# Fitting a minibinder to a PqqD family chaperone

How do you grip a surface where oily side chains, charged groups and open backbone all lie close together? Each asks for a different partner, and covering a polar group costs it its water. That is the problem posed by our target, a lasso peptide biosynthesis PqqD family chaperone from Actinomycetes.

Here is the target: MRLRADISVADTDYGQVLLDERTGHYWQLNPTGVVVVRALLDGADEDAAVAALTSSYEVTEDQARQDVSVLVAGLRTAGLVTA

And here is our starting minibinder, 71 residues long: SNLTPEELEREMLKGFIKELKILFKRYIKKLRESGEYSEEELREIEREQEEAIRELEENGLAGVPFLNAYQ

Folding the sequences together gives this model.
Amino acid sequence: MRLRADISVADTDYGQVLLDERTGHYWQLNPTGVVVVRALLDGADEDAAVAALTSSYEVTEDQARQDVSVLVAGLRTAGLVTA
Amino acid sequence: SNLTPEELEREMLKGFIKELKILFKRYIKKLRESGEYSEEELREIEREQEEAIRELEENGLAGVPFLNAYQ
Repeated sequence: MRLRADISVADTDYGQVLLDERTGHYWQLNPTGVVVVRALLDGADEDAAVAALTSSYEVTEDQARQDVSVLVAGLRTAGLVTA
Repeated sequence: SNLTPEELEREMLKGFIKELKILFKRYIKKLRESGEYSEEELREIEREQEEAIRELEENGLAGVPFLNAYQ
């Protein structure tokens, strides 16, 4: 899974902003979302993204899996990723 | 170093706008370098970007969707 080439990303102190340059739409990510997106874009699978969350935050594995699942679905629904 | 909730929201919005402006400027530069757009077309896109910033300044981050909203 990869971001589309025409998605721009910038870090904020509290997460990230993503800009879809095709549509002008933009979204925000909070810090946990940044952790998940970085893991997924580094070519890791969802298990690695879950591990990144549980190692970085006080969350259960079950909650982390739900958070990863919701984020992946959000990225796909928003049309921000390939595959 | 500790901010009130109101101060935190203001700082979050300020930082978000700062970074979005940087992304907007980068996008205009890419379009200009592509050679596919006239200066008039680029100015229209810049106008749309300025309106988006104005809407953020007036409405705050509440209208900007999170990709990973915890609820």

Every structure and effect we discuss is predicted by computer rather than measured.

The binder's first helix lies across the target's strands, its second helix reaches target Y26, and its tail loop pairs with the backbone of target Q28. Each round compares a variant with the best design so far, which we call the template.

## Round 1: F16→L and L67→Y

Were the binder to take on F16→L and L67→Y, the predicted result would be a loss of binding. In the template, first-helix F16 covers target V17, Y26 and Q28, while tail residue L67 nestles among target L18, W27, L29 and L80. The variant cannot be placed reliably. Losing a ring at one site or crowding the other could be responsible.

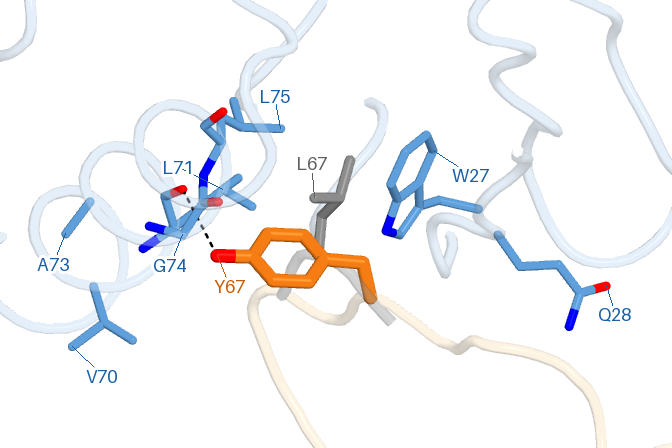
L67→Y, with the old side chain gray, the new one orange, and target residues including W27, Q28 and L71 blue. These views use one predicted model apiece and draw its polar contacts as dashes; the text follows the consensus of the predictions, so the two can differ.

## Round 2: L23→Y

As a result of L23→Y, predicted affinity falls sharply. Binder L23, on the first helix, rests against target S8, V9, A10, V17 and L19. With tyrosine, no trustworthy arrangement emerges, suggesting that this patch cannot accommodate a broad, rigid ring.

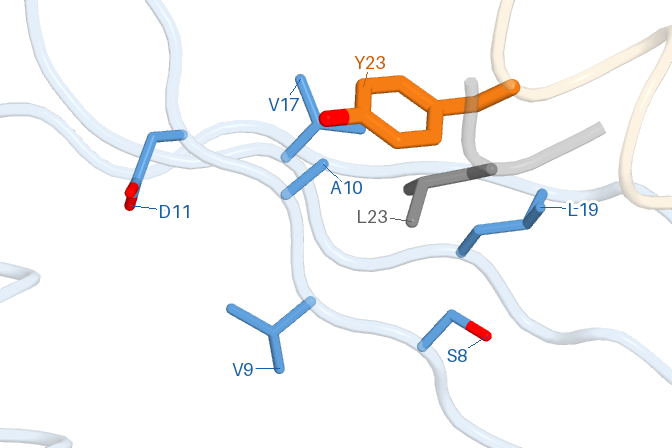
L23→Y beside target S8, A10, V17 and L19.

## Round 3: E11→S

If the binder undergoes E11→S, its complex is expected to form about as readily. Neither glutamate nor serine keeps a lasting contact with the target from this first-helix position, which probably explains the indifference. We keep E11.

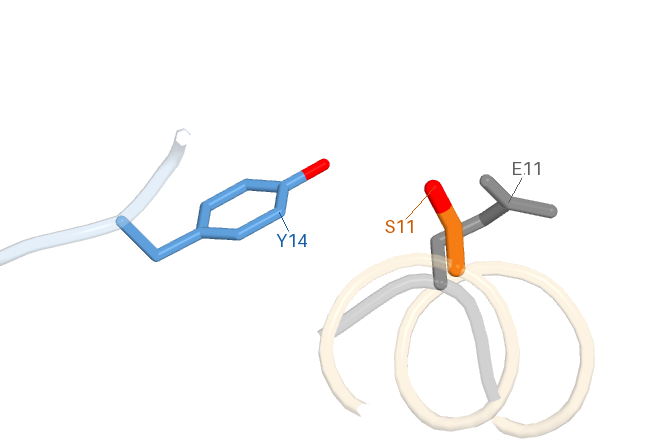
E11→S, shown with target Y14.

## Round 4: A52→I

As long as A52→I is included, the binder is predicted to underperform the template. On the second helix, alanine only grazes target Y26, and isoleucine presses against it. But binder L56 loses that same tyrosine, L61 loses its hydrogen bond to target Q28, and V64 leaves target W27. The added bulk seems to displace its neighbours.

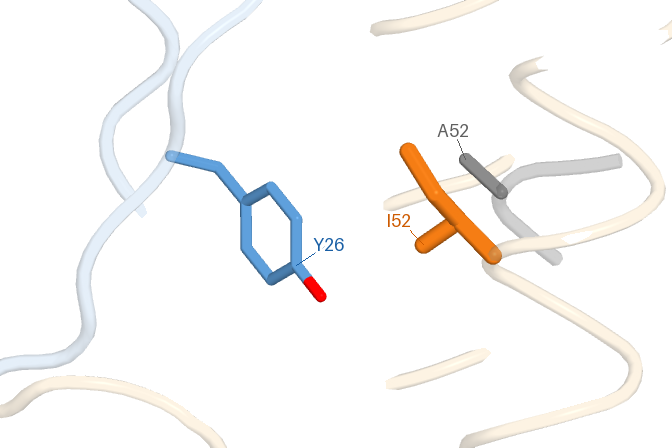
A52→I beside target Y26.

## Round 5: F24→H

Were the binder to take on F24→H, the result would be an improvement in modelled binding. On the first helix, phenylalanine leans on target L19, whereas histidine hardly reaches it. Elsewhere, binder F66 picks up target N30. A smaller, more polar ring may suit the edge of the interface, though the contacts don't really explain the gain. We carry H24 forward.

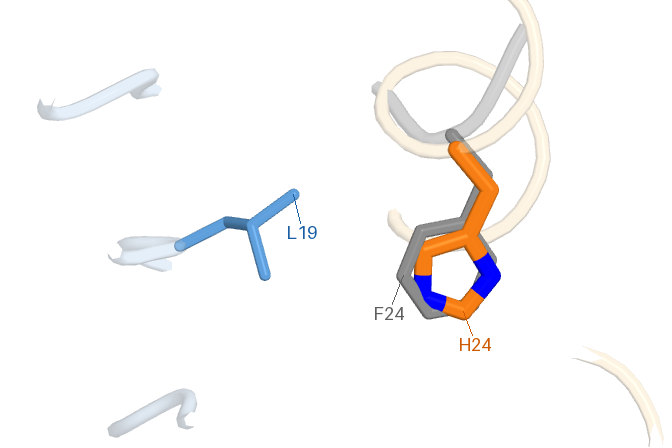
F24→H beside target L19.

## Round 6: K30→H

As a result of K30→H, computed affinity drops steeply. Binder K30, late in the first helix, forms a salt bridge with target E21, and the variant has no dependable placement. Histidine is shorter and mostly uncharged, so it probably cannot sustain that pairing.

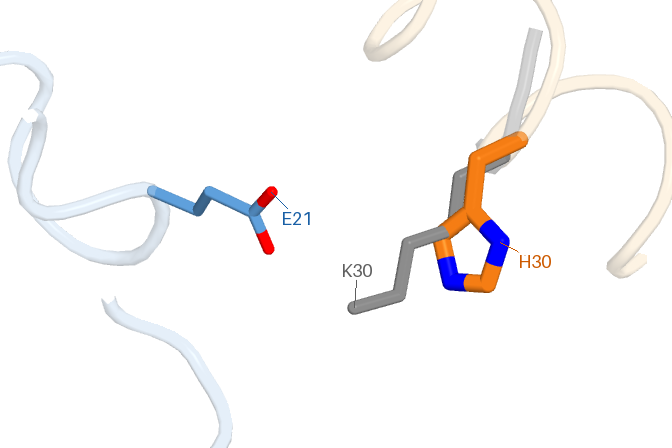
K30→H near target E21, with the variant laid onto the earlier design's pose.

## Round 7: L61→R

If the binder undergoes L61→R, its complex is predicted to form far less readily. Loop residue L61 hydrogen-bonds to target Q28 through its backbone. Arginine has that same backbone, yet the variant's position becomes uncertain. Perhaps the leucine side chain helps hold the loop in shape.

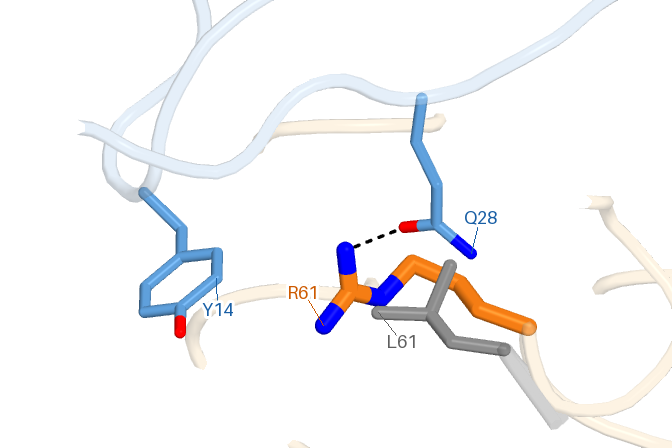
L61→R with target Y14 and Q28.

## Round 8: N68→Q

With N68→Q included, the binder is expected to track the template closely. Tail residue N68 hydrogen-bonds to target N30 and touches G33 and L71. Glutamine keeps the bond and rests against N30 instead, so either amide appears to serve. N68 stays.

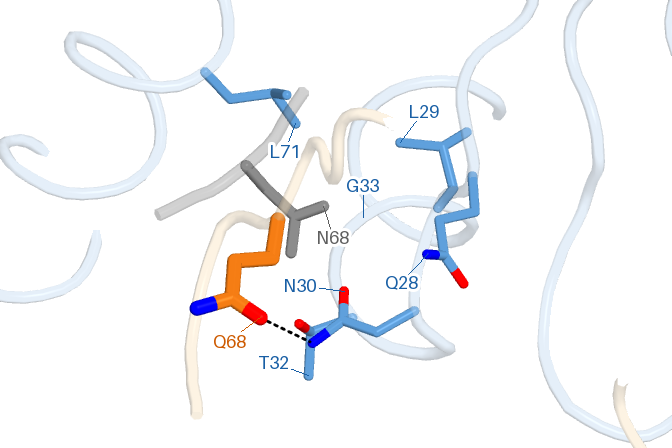
N68→Q among target N30, T32, G33 and L71.

## Round 9: L8→F and P65→F

Were the binder to take on L8→F and P65→F, we would expect a large loss of binding. First-helix L8 meets target Y14, while tail residue P65 lies against target W27 and pairs its backbone with Q28. The variant settles into no convincing arrangement. Losing proline's stiffness is a plausible cause, but we cannot separate the substitutions.

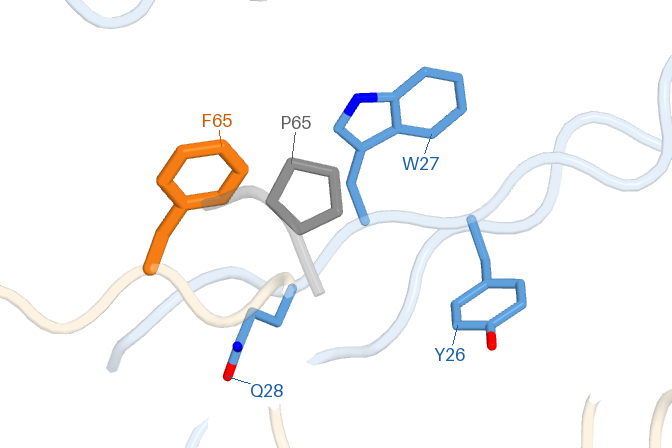
P65→F near target Y26, W27 and Q28, with the variant laid onto the earlier design's pose.

## Round 10: K30→N

As a result of K30→N, predicted affinity decreases. The salt bridge to target E21 disappears, and asparagine finds no stable partner. The binder shifts, gaining contacts with target A10, D13 and L19, while its L8 and M12 let go of target Y14. Taken with histidine, this suggests position 30 needs reach and positive charge.

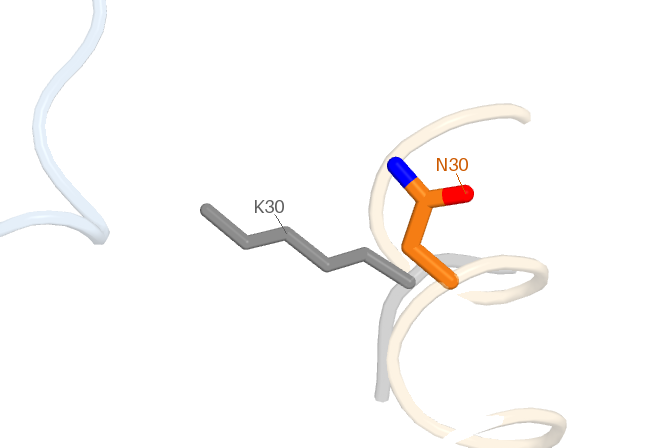
K30→N, with the old binder laid onto the new pose and no target residue near enough to draw.

## Round 11: V64→F and F66→Y

If the binder undergoes V64→F and F66→Y, its complex is expected to form much less readily. In the tail, V64 fits against target Y26, W27 and Q28, and F66 runs along target Q28, L29 and N30. We get no reliable picture of the variant. Both side chains grow, and either might disturb the backbone pairing between tail and target.

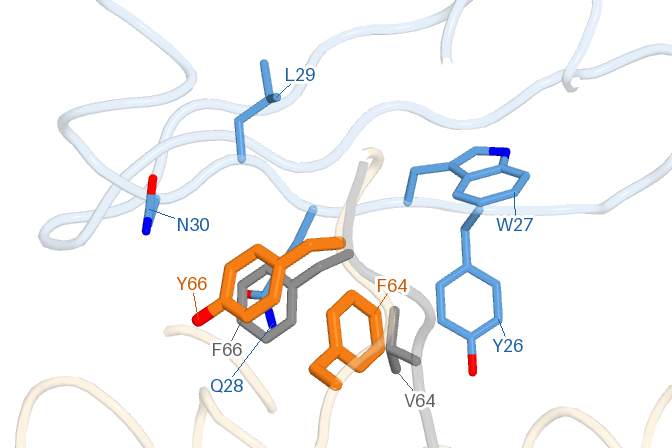
V64→F and F66→Y along target Y26 through N30.

## Round 12: F66→K

As long as F66→K is included, the binder is predicted to outbind the template. Lysine keeps phenylalanine's contact with target Q28 but gives up L29 and N30. The tail readjusts: binder L67 trades target L29 and L80 for G74, binder N68 loses its hydrogen bond to target N30, and binder A69 gains a backbone bond to target T32. A flexible, water-friendly side chain may let the tail settle better. K66 joins H24 in the template.

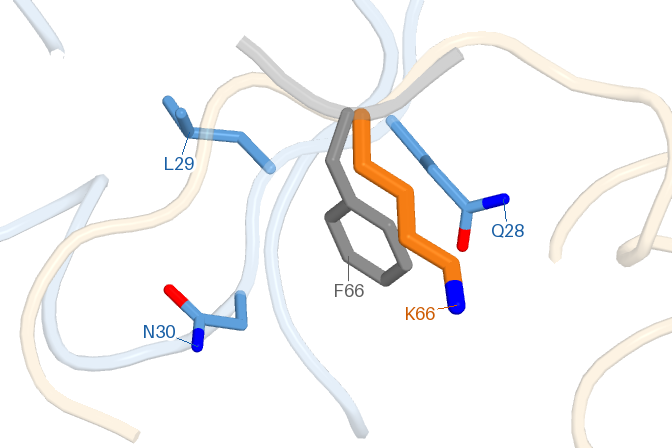
F66→K beside target Q28, L29 and N30.

## Round 13: Y27→I

Were the binder to take on Y27→I, the result would be a severe loss of predicted binding. In the current template, first-helix Y27 lies against target E21. Isoleucine touches both E21 and L19, but binder E19 loses target A10 and D11, and binder Y70 switches its backbone bond from target D67 to N30. A short, branched residue may seat the helix differently.

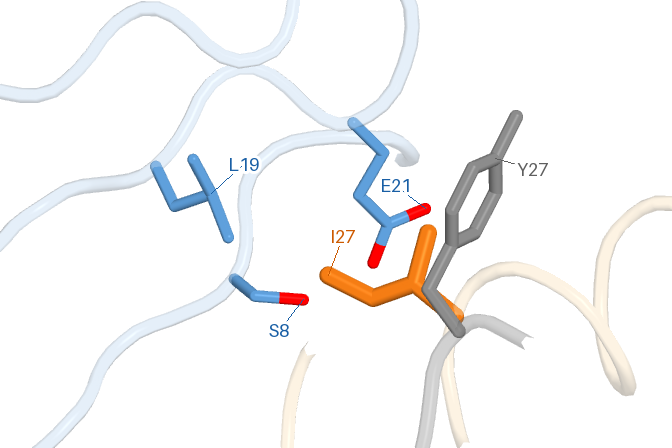
Y27→I with target S8, L19 and E21.

## Round 14: Y27→N

As a result of Y27→N, modelled affinity decreases greatly. Asparagine keeps tyrosine's contact with target E21, adds L19, and even hydrogen-bonds to the E21 backbone. Yet binder E19 again loses target A10 and D11, and binder L8 leaves target Y14. The new bond apparently cannot compensate for a shorter side chain.

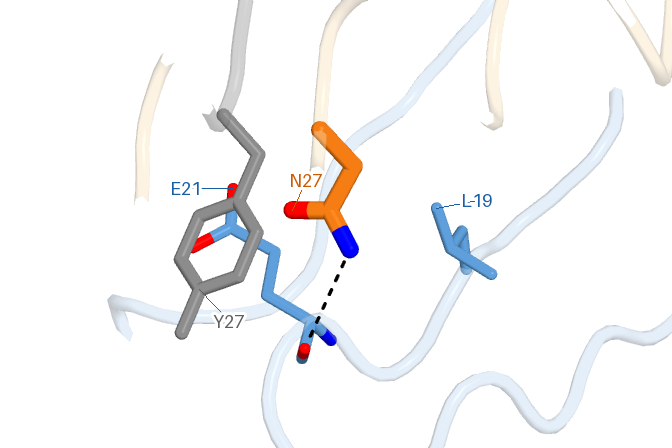
Y27→N with target L19 and E21.

## Round 15: F16→Y and L67→F

If the binder undergoes F16→Y and L67→F, its complex is predicted to form far less readily. Binder F16 still covers target V17, Y26 and Q28, and L67 now sits against target W27 and G74. Where the variant lies is unclear. A buried hydroxyl or an oversized ring could be the cause, but as in round 1, the positions change together.

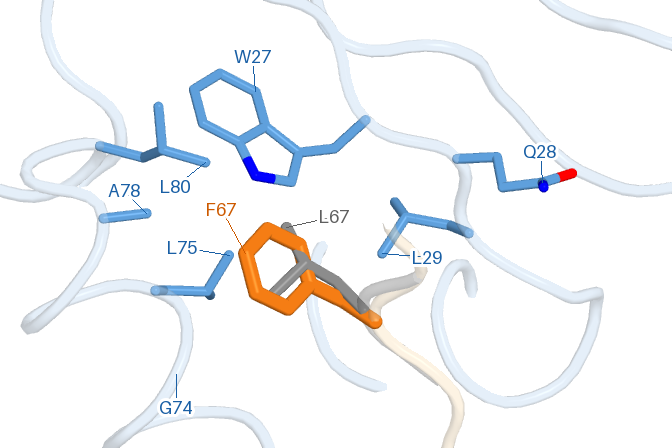
L67→F among target W27, L29, G74 and L80.

## Round 16: L23→M and Y27→R

With L23→M and Y27→R included, the binder is expected to outbind the template. Methionine keeps leucine's contacts with target S8, V9, A10 and L19, and reaches V17, which the template's leucine no longer does. Arginine lies along target E21, as tyrosine does, and also hydrogen-bonds to its backbone. Binder K30 now rests against E21 too, and L67 regains target L29.

Methionine may bend where tyrosine cannot, and arginine offers length and positive charge beside an acid. Neither earns the credit alone, and we keep both.

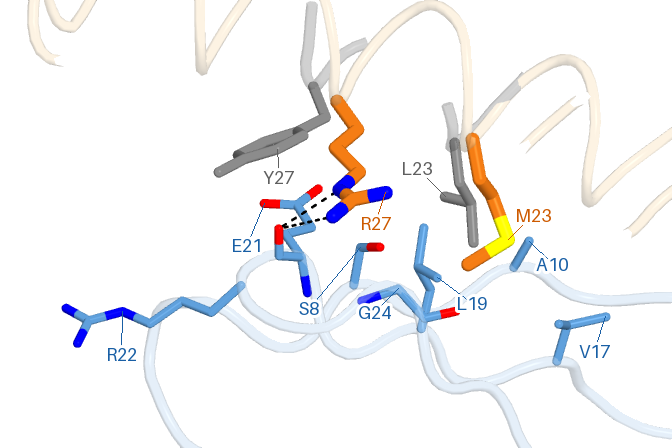
L23→M and Y27→R with target S8, A10, V17, L19 and E21.

## The design with L23→M, F24→H, Y27→R and F66→K

The best design of the series carries these four substitutions. It has a confidently modelled interface and is predicted to bind far better than the start.

Here is its sequence: SNLTPEELEREMLKGFIKELKIMHKRRIKKLRESGEYSEEELREIEREQEEAIRELEENGLAGVPKLNAYQ

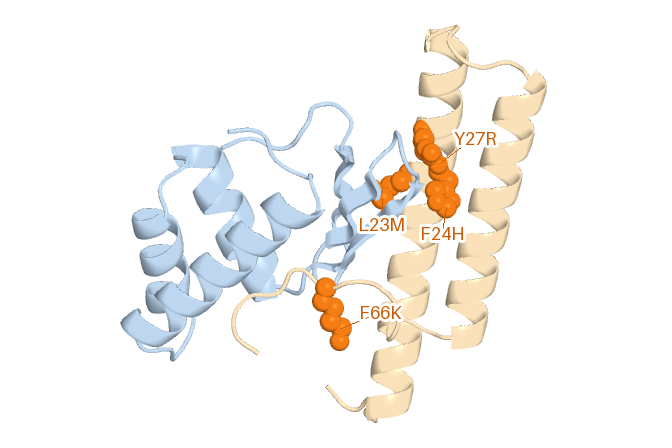
The whole final complex, with the target pale blue, the binder pale orange, and side chains that differ from the start as orange spheres.

So what does this target want? Along the binder's first helix, the predictions favour a nonpolar face: L8 and M12 on target Y14, F16 and L20 around target Y26, and a flexible, nonaromatic residue at 23. Beside that face, histidine is preferred to phenylalanine at 24. Opposite target E21, they favour long, positive side chains, with arginine at 27 and lysine at 30.

In the binder's tail, they favour backbone hydrogen bonds to target Q28 and T32, supported by L61, V64, P65 and L67, with lysine at 66 and either amide at 68.

They argue against short side chains at binder positions 27 and 30, tyrosine at 23, isoleucine at 52 and arginine at 61. New aromatic rings at 64, 65 and 67 also look risky, though we see those only in paired substitutions.